Researcher: The target is a putative TetR family transcriptional regulator from Rhodococcus.

Target sequence: MTNARARLSRDQWIDAAFEALASHGPGAVAVEKVARTLGSTKGSFYWHFANRDELLQAALDRWEVLATERLISSVEASGEPAEVRLRRLVDAVTTGLAGRRAELELLAGIDHPVVSAAVRRVTERRVAYIVTLLVDLGMDRQKAEHRGVLAYSMYLGQMQLVHSAPDVVPGSGADAHALADEFVSMVLAG

Starting binder: MREELKELIQILKDKGSAFARYAAEFLEGQLNSVDESGSASSEAEKSALEFLINYADLFLEYLN

A model of the two together, with the target as the first chain:
């Protein structure tokens, strides 16, 4: 019988793992705990995954697609000039940061090897996209590579500060938009 | 377009999955940022909403 006895789909396991990961970090992704949350069993889990790290990897793979590849695709779909696409990207990742706690938890979980590898891949991809936009704008590639790292660093810093010290950094409203404008100006500066 | 994006956000919330909630929280934060920019530039607002609707659609495609 391949029915999980009410066997849950692979996607249901991945989704529950993502919720645990995004809320409490990689240590919360335990097979027995996730099974209990789903009203399922460890036996049902092993029907889909060889071990906990496979489940964790699957959840991170899905996050990588949704948070990085689909974002990039959406920015690219506009067909706008590269400066407009850069501004769209910066606006998308720096305004509304208060609603991004799950992202913060994922990026902070780098002590776990599976999470660390996923964060590294995402970082490489996101920096590479920024570099592509800067080169499209005519920036020298070596300069663009340095600016791409600095731009991503500024994003990470803002995300951390909005959650740890909100009084210091505007996370919304006109002040947040003005800060995003300064972000773009600094990235493009001479 | 604003109402269309709100409907897509609600569809994500109604799915009840963690990935759908992740998407809804992001899109809702972005919609609030567009609303806070005021009515000064309807072309810029339209462009921002088109981007968010497209991203919402890509989320839904992946989660289906």
């Amino acid at each position: 019988m391949t029915n999980a006895r009410a066997r849950l789909s692979r996607d249901q396991w991945i989704d529950a793992a993502f919720e645990a990961l995004a809320s409490h970090g990689p240590g919360a992704v335990a097979v027995e705990k996730v099974a209990r949350t789903l009203g399922s069993t460890k036996g049902s889990f092993y029907w889909h995954f060889a071990n906990r790290d496979e489940l964790l990897q699957a959840a991170l793979d899905r996050w990588e697609v949704l948070a990085t590849e689909r974002l990039i695709s959406s920015v690219e779909a506009s067909g706008e000039p590269a400066e407009v696409r850069l501004r769209r990207l910066v606006d998308a990742v720096t305004t509304g940061l208060a609603g991004r706690r799950a992202e913060l938890e994922l990026l902070a979980g780098i002590d776990h090897p599976v999470v660390s590898a996923a964060v590294r891949r995402v970082t490489e991809r996101r920096v590479a996209y920024i570099v592509t936009l800067l080169v499209d704008l005519g920036m020298d590639r070596q300069k663009a590579e340095h600016r791409g790292v600095l731009a991503y660093s500024m994003y990470l810093g803002q995300m951390q500060l909005v959650h740890s010290a909100p009084d210091v950094v505007p996370g919304s409203g006109a002040d947040a938009h003005a800060l995003a404008d300064e972000f773009v100006s600094m990235v493009l500066a001479g | 377009m604003r109402e269309e994006l709100k409907e897509l956000i609600q569809i994500l919330k109604d799915k009840g999955s963690a990935f759908a909630r992740y998407a809804a929280e992001f899109l809702e934060g972005q919609l609030n940022s567009v609303d806070e920019s005021g009515s000064a530039s309807s072309e810029a607002e339209k462009s921002a909403l088109e981007f968010l609707i497209n991203y919402a659609d890509l989320f839904l495609e992946y989660l289906n």

Modeller: Every structure and binding outcome here comes from computation, not measurement.

Researcher: How would you characterise the impact of p.Arg21His + p.Ser33Phe + p.Tyr62Trp on the bound state?

Modeller: It is predicted to be destabilised. In binder helix 2, His21 drops arginine's salt bridge to target Glu19, while Phe33 adds packing against target Asp91, Thr95, Ala176 and His177. In helix 3, Trp62 keeps tyrosine's partners. The lost charge pair may outweigh the new packing.

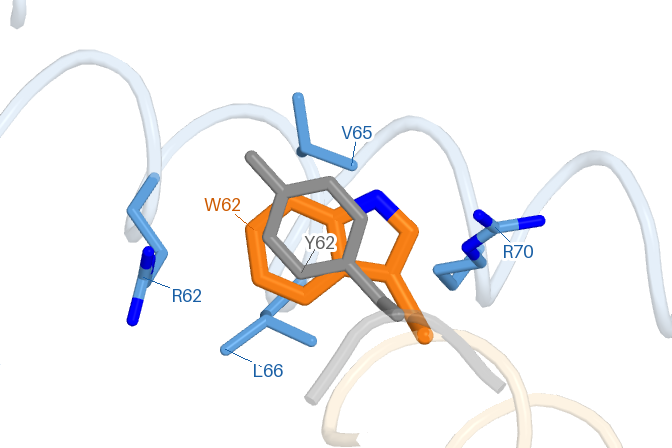
Position 62 in p.Tyr62Trp beside target Arg62, Val65, Leu66 and Arg70, with the old side chain gray, the new orange and the target blue. Dashes in these pictures mark polar contacts in a single prediction; some don't hold up in repeat predictions, and the text doesn't count them.

Researcher: Does p.Tyr22Phe + p.Phe26Met + p.Ala48Met outperform the parent sequence?

Modeller: No, it underperforms in the prediction. Without its hydroxyl, binder residue 22 in helix 2 loses hydrogen bonds to target Trp63 and Glu103. Met26 still meets target Arg100 and Met48 reaches target Asp91 and Ala92, but helix 3 also loses hydrogen bonds. Greasy contact seems poor compensation.

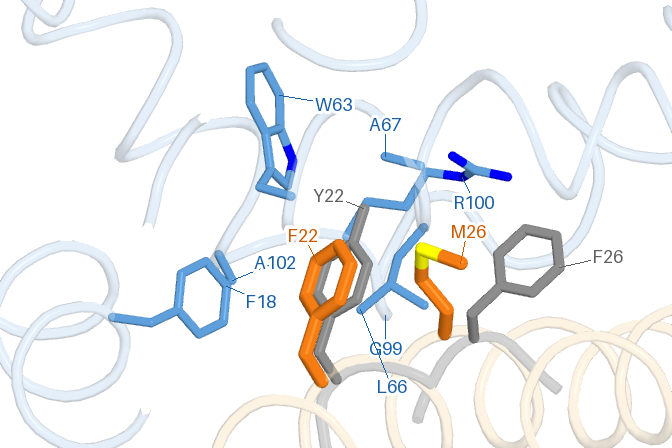
Changes p.Tyr22Phe and p.Phe26Met near target Phe18, Trp63 and Arg100.

Researcher: Does p.Glu25Val + p.Phe26Val + p.Tyr62Gly weaken the interaction?

Modeller: Yes, greatly, and the modelled pose changes. Val25 now meets target Ala22 and Ser23, and Val26 target Gly99 and Arg100. Glycine, a poor helix former, removes the binder ring that lay against target Arg62, Val65, Leu66 and Arg70, plausibly freeing an anchor.

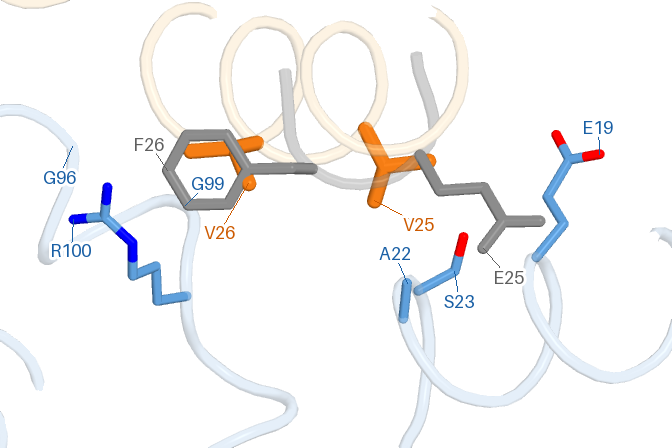
Changes p.Phe26Val and p.Glu25Val near target Ala22, Ser23 and Arg100, with the old binder overlaid on the new pose.

Researcher: What does p.Glu25Leu + p.Gln30Glu + p.Asn54Leu do to the bound state?

Modeller: It is predicted to be severely destabilised, with no reliable placement. Binder Glu25 hardly engages the target, but Gln30 hydrogen-bonds to the target backbone at Ala92 and Thr95, and Asn54 to target Ser74. Neither glutamate nor leucine can replace those side-chain donors, which may matter.

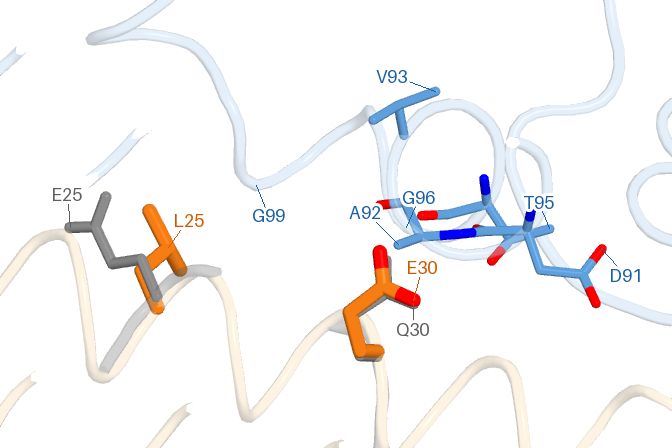
Changes p.Gln30Glu and p.Glu25Leu near target Ala92, Thr95 and Gly99, overlaid on the parent's pose.

Researcher: Does p.Tyr55Phe + p.Glu61Leu + p.Tyr62Ala beat the parent sequence?

Modeller: No, it is predicted to be far worse and finds no dependable pose. Binder helix 3 gives up Tyr55's hydroxyl bond to the backbone of target Leu66, Glu61's salt bridge to target Arg70, and Tyr62's ring. Their separate costs are unknown.

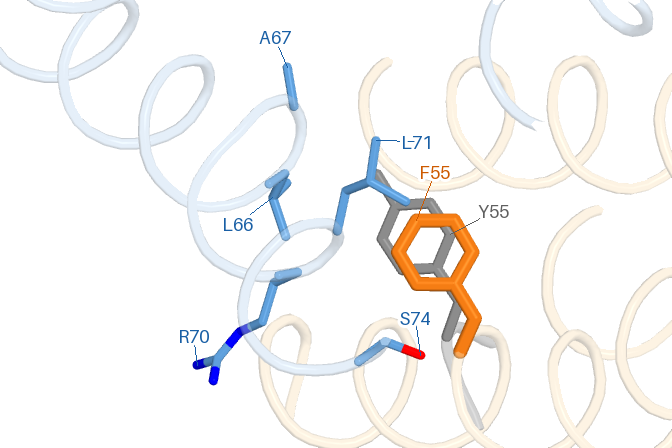
Change p.Tyr55Phe beside target Leu66, Arg70, Leu71 and Ser74.

Researcher: Is the interaction weakened by p.Tyr22His + p.Glu36Asn + p.Tyr55Lys?

Modeller: Yes, the predicted weakening is large, and the pose uncertain. Histidine is shorter than binder Tyr22, Asn36 may miss glutamate's bond to the backbone of target Gly173, and Lys55 would put positive charge by target Arg70 and Leu71. Any could contribute.

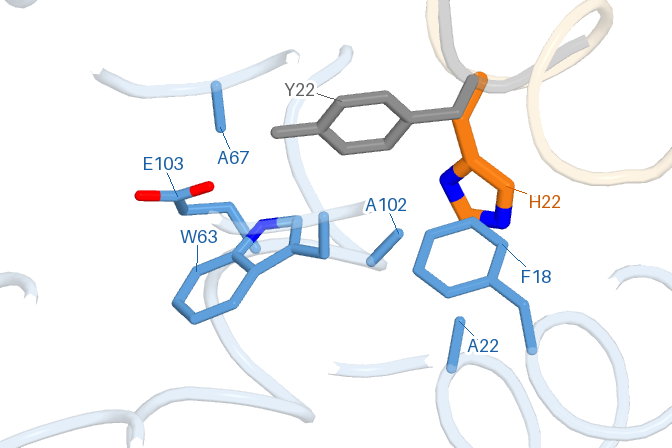
Change p.Tyr22His near target Phe18, Trp63 and Glu103, overlaid on the parent's pose.

Researcher: How does p.Ser17His + p.Tyr22His + p.Phe51Trp affect the bound state?

Modeller: The model has it strongly destabilised, without a trustworthy pose. Binder Ser17, in a loop, only grazes target Asp15, and His22 again replaces a well-connected tyrosine. Phe51 in helix 3 nestles among target Leu71, Ser74, Val75, Arg88 and Ala92, where tryptophan may be too bulky.

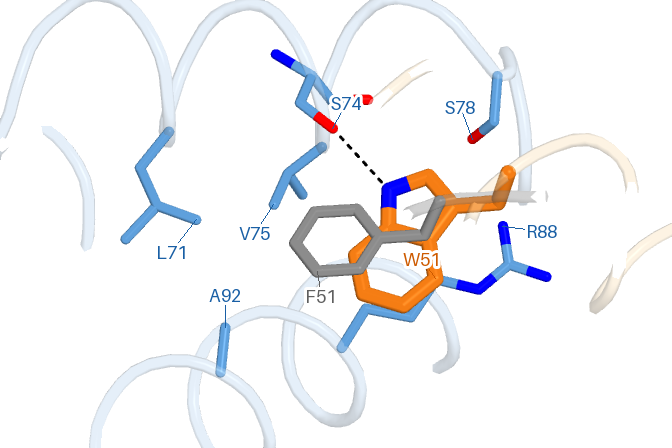
Change p.Phe51Trp among target Leu71, Val75, Arg88 and Ala92.

Researcher: Does p.Phe26Asn + p.Ser33Phe + p.Asp57Glu outperform the parent sequence?

Modeller: Yes, it is predicted to, and becomes the parent sequence. Binder Phe33 keeps serine's backbone bond to target His177 and adds ring contact with target Asp91, Thr95, Ala176 and His177. Asn26 only brushes target Arg100, and residue 57 stays off the interface. The ring is the likeliest contributor, though it did not rescue the first candidate.

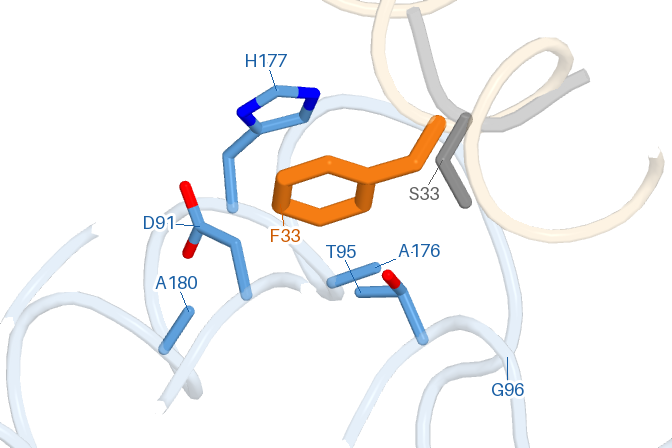
Change p.Ser33Phe beside target Asp91, Thr95, Ala176 and His177.

Researcher: Does p.Ala18Asp + p.Phe59Tyr + p.Tyr62Gln weaken the interaction?

Modeller: Yes, sharply in the prediction, leaving no credible pose. Binder Asp18 would sit by the acidic target Asp15 and Glu19, inviting repulsion. Tyr59 brings a hydroxyl towards hydrophobic target Leu66, and Gln62 removes the ring covering that same residue.

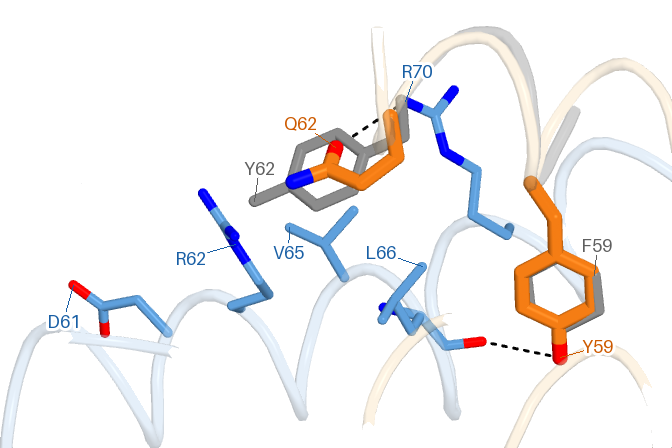
Changes p.Tyr62Gln and p.Phe59Tyr near target Val65, Leu66 and Arg70.

Researcher: What is the impact of p.Arg21Glu + p.Phe59Lys + p.Leu63Ala on the bound state?

Modeller: It is modelled as destabilised. Binder Glu21 cannot pair with target Glu19, and Glu61's salt bridge to target Arg70 also disappears. Lys59 still touches target Leu66, but Ala63 no longer reaches it. Both charge pairing and hydrophobic cover seem to suffer.

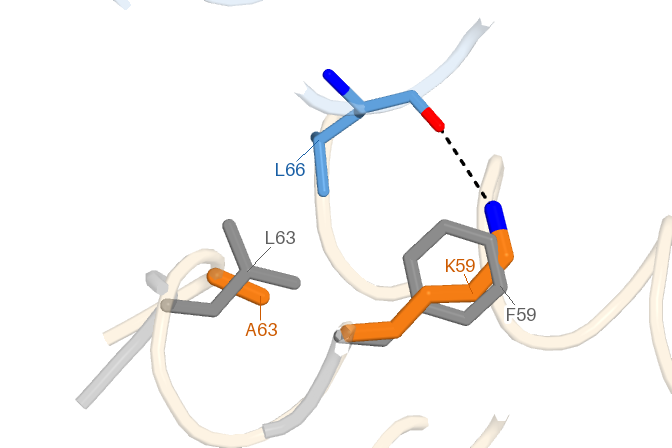
Changes p.Phe59Lys and p.Leu63Ala beside target Leu66.

Researcher: Does p.Glu36Arg + p.Phe59Leu + p.Glu61Arg do better than the parent sequence?

Modeller: No, it is expected to bind far worse, and its placement is unresolved. Binder Arg61 would face target Arg70, probably turning attraction into repulsion. Arg36 replaces the acid bonded to the backbone of target Gly173, and Leu59 offers target Leu66 less surface.

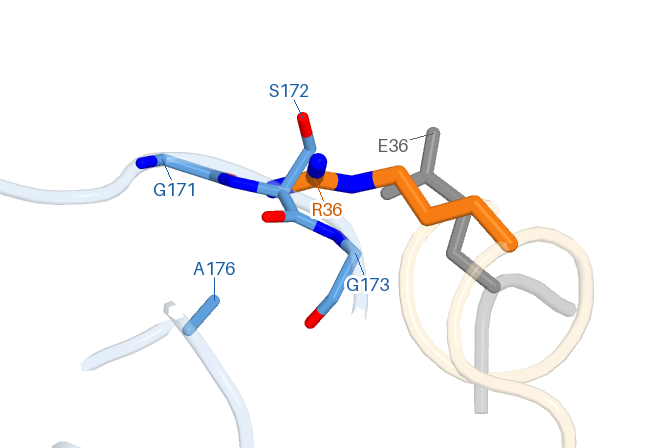
Change p.Glu36Arg near target Ser172 and Gly173, overlaid on the parent's pose.

Researcher: Does p.Glu25Asp + p.Phe33Tyr + p.Leu58Phe weaken the interaction?

Modeller: No, the predicted interaction is essentially unaffected, so the parent sequence stays. Binder Tyr33 adds hydrogen bonds to target Arg87, Asp91 and His177 but leaves Ala176. Phe58 extends leucine's contact with target Ser73 and Ser74 to Arg70 and Ala77, while Asp25 makes no lasting contact. Extra contacts need not bring a gain.

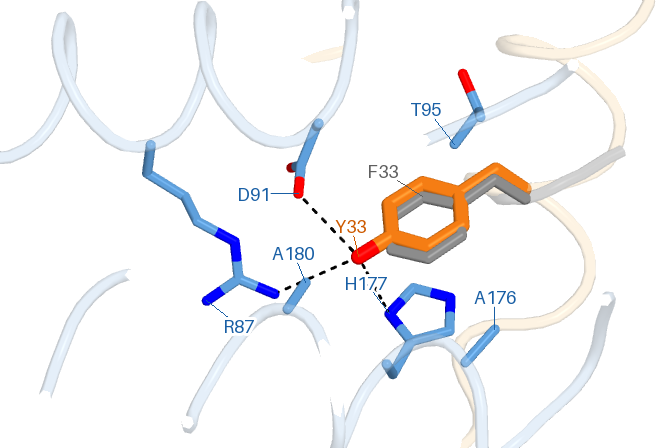
Change p.Phe33Tyr near target Arg87, Asp91 and His177.

Researcher: How would you characterise the bound state with p.Ser17Thr + p.Leu27Val + p.Tyr55Leu?

Modeller: It is predicted to be stabilised, and this candidate becomes the parent sequence. Binder Thr17 now rests against target Asp15, while residue 27 remains away from the target. Leu55 keeps tyrosine's contact with target Leu71 and Ser74, gains a backbone bond to Ser74, and yields target Arg70 to binder Leu58 and Phe59. A compact aliphatic group may seat helix 3 better.

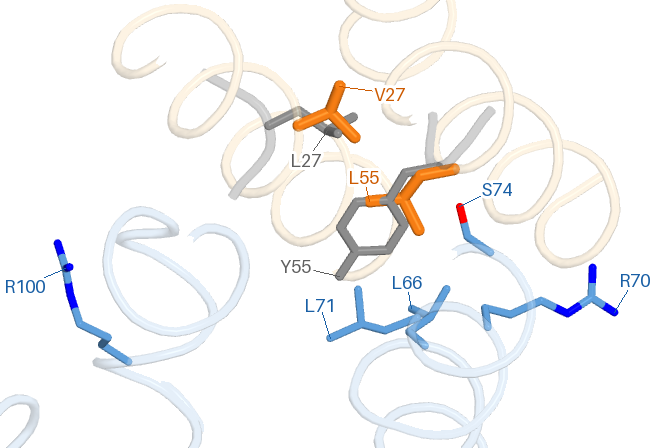
Changes p.Tyr55Leu and p.Leu27Val with target Arg70, Leu71, Ser74 and Arg100.

Researcher: Does p.Ala18Asn + p.Tyr22Trp + p.Glu25Phe outperform the parent sequence?

Modeller: No, it falls far short in the prediction. Binder Trp22 abandons tyrosine's site around target Phe18, Trp63 and Leu66 for Gly96, Gly99 and Arg100. Asn18 shifts from target Asp15 towards Ser23, and Phe25 finds no partner. The larger residues appear to displace the start of helix 2.

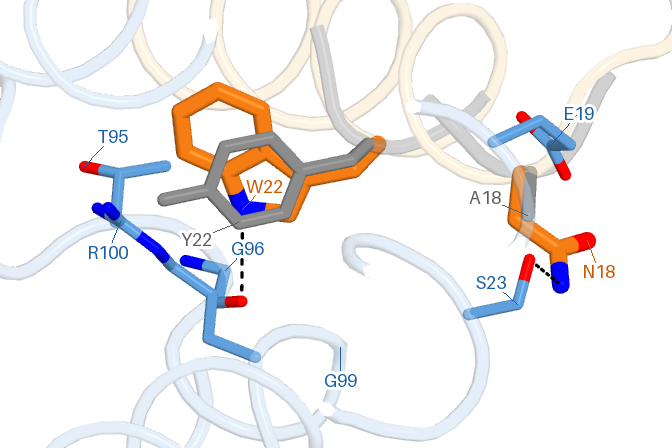
Changes p.Tyr22Trp and p.Ala18Asn near target Ser23, Gly96 and Arg100, with the old binder overlaid on the new pose.

Researcher: Does p.Ala18Gly + p.Phe19Lys + p.Glu25Asp weaken the interaction?

Modeller: Yes, the computed weakening is large. Binder Phe19, in helix 2, lies among target Ile14, Phe18, Ala59, Arg62, Trp63 and Leu66. Lysine keeps only part of that contact and, despite a salt bridge to target Asp15, approaches the like-charged Arg62. Gly18 loses target Glu19 and may loosen the helix, while Asp25 stays unengaged.

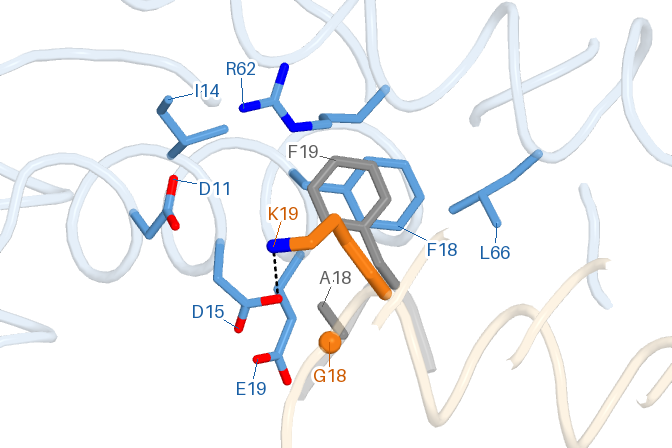
Changes p.Phe19Lys and p.Ala18Gly near target Asp15, Glu19 and Arg62.

Researcher: What happens to the bound state with p.Phe19Ser + p.Gly29Ala + p.Gly38Val?

Modeller: It is predicted to be stabilised, and all these changes are kept. Binder Ser19 surrenders most of the ring's packing but hydrogen-bonds to target Asp15 and Arg62, perhaps suiting this mixed-charge spot as lysine cannot. Ala29 only skims target Thr95 and loop residue Val38 has no lasting contact, though replacing glycines may stiffen the binder.

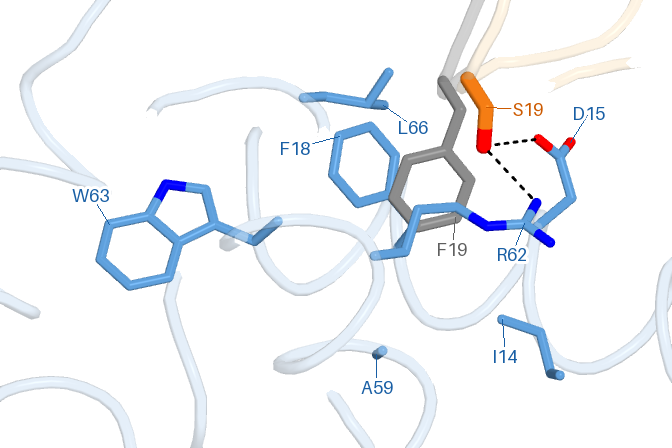
Change p.Phe19Ser among target Asp15, Phe18 and Arg62.

Researcher: Which design is best overall?

Modeller: That last candidate, predicted to bind far better than the start, with a confidently modelled interface.

Final binder: MREELKELIQILKDKGTASARYAAENVEAQLNFVDESVSASSEAEKSALEFLINLAELFLEYLN

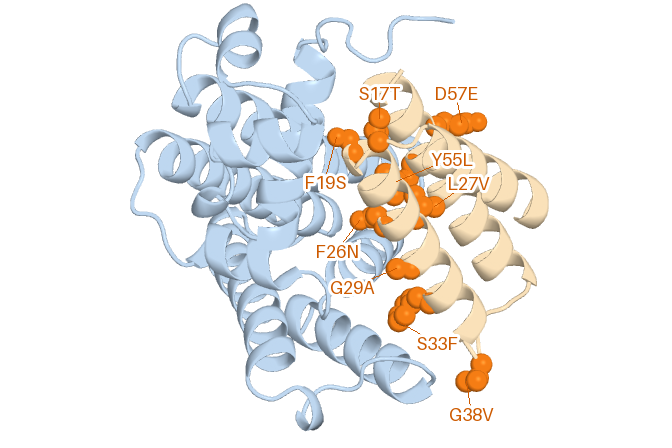
The final complex, with the target pale blue, the binder pale orange and side chains differing from the start as orange spheres.

Researcher: What does this target want from a binder?

Modeller: Changes always came in groups, so individual preferences are inferences. Along binder helix 2, the predictions favor small Ala18, neutral polar Ser19 by target Asp15 and Arg62, and Arg21 opposite target Glu19. They also favor Tyr22 between target Phe18 and Glu103, an aromatic at 33 against target His177, and Glu36 by target Gly173.

Along helix 3, they favor Phe51 and Leu55 around target Leu71, Asn54 bonding to target Ser74, Glu61 opposite target Arg70, and Phe59, Tyr62 and Leu63 covering target Leu66.

They disfavor candidates that place like charges together, as at binder positions 18, 19, 21 and 61, put tryptophan at 22 or 51, or strip the ring from 62.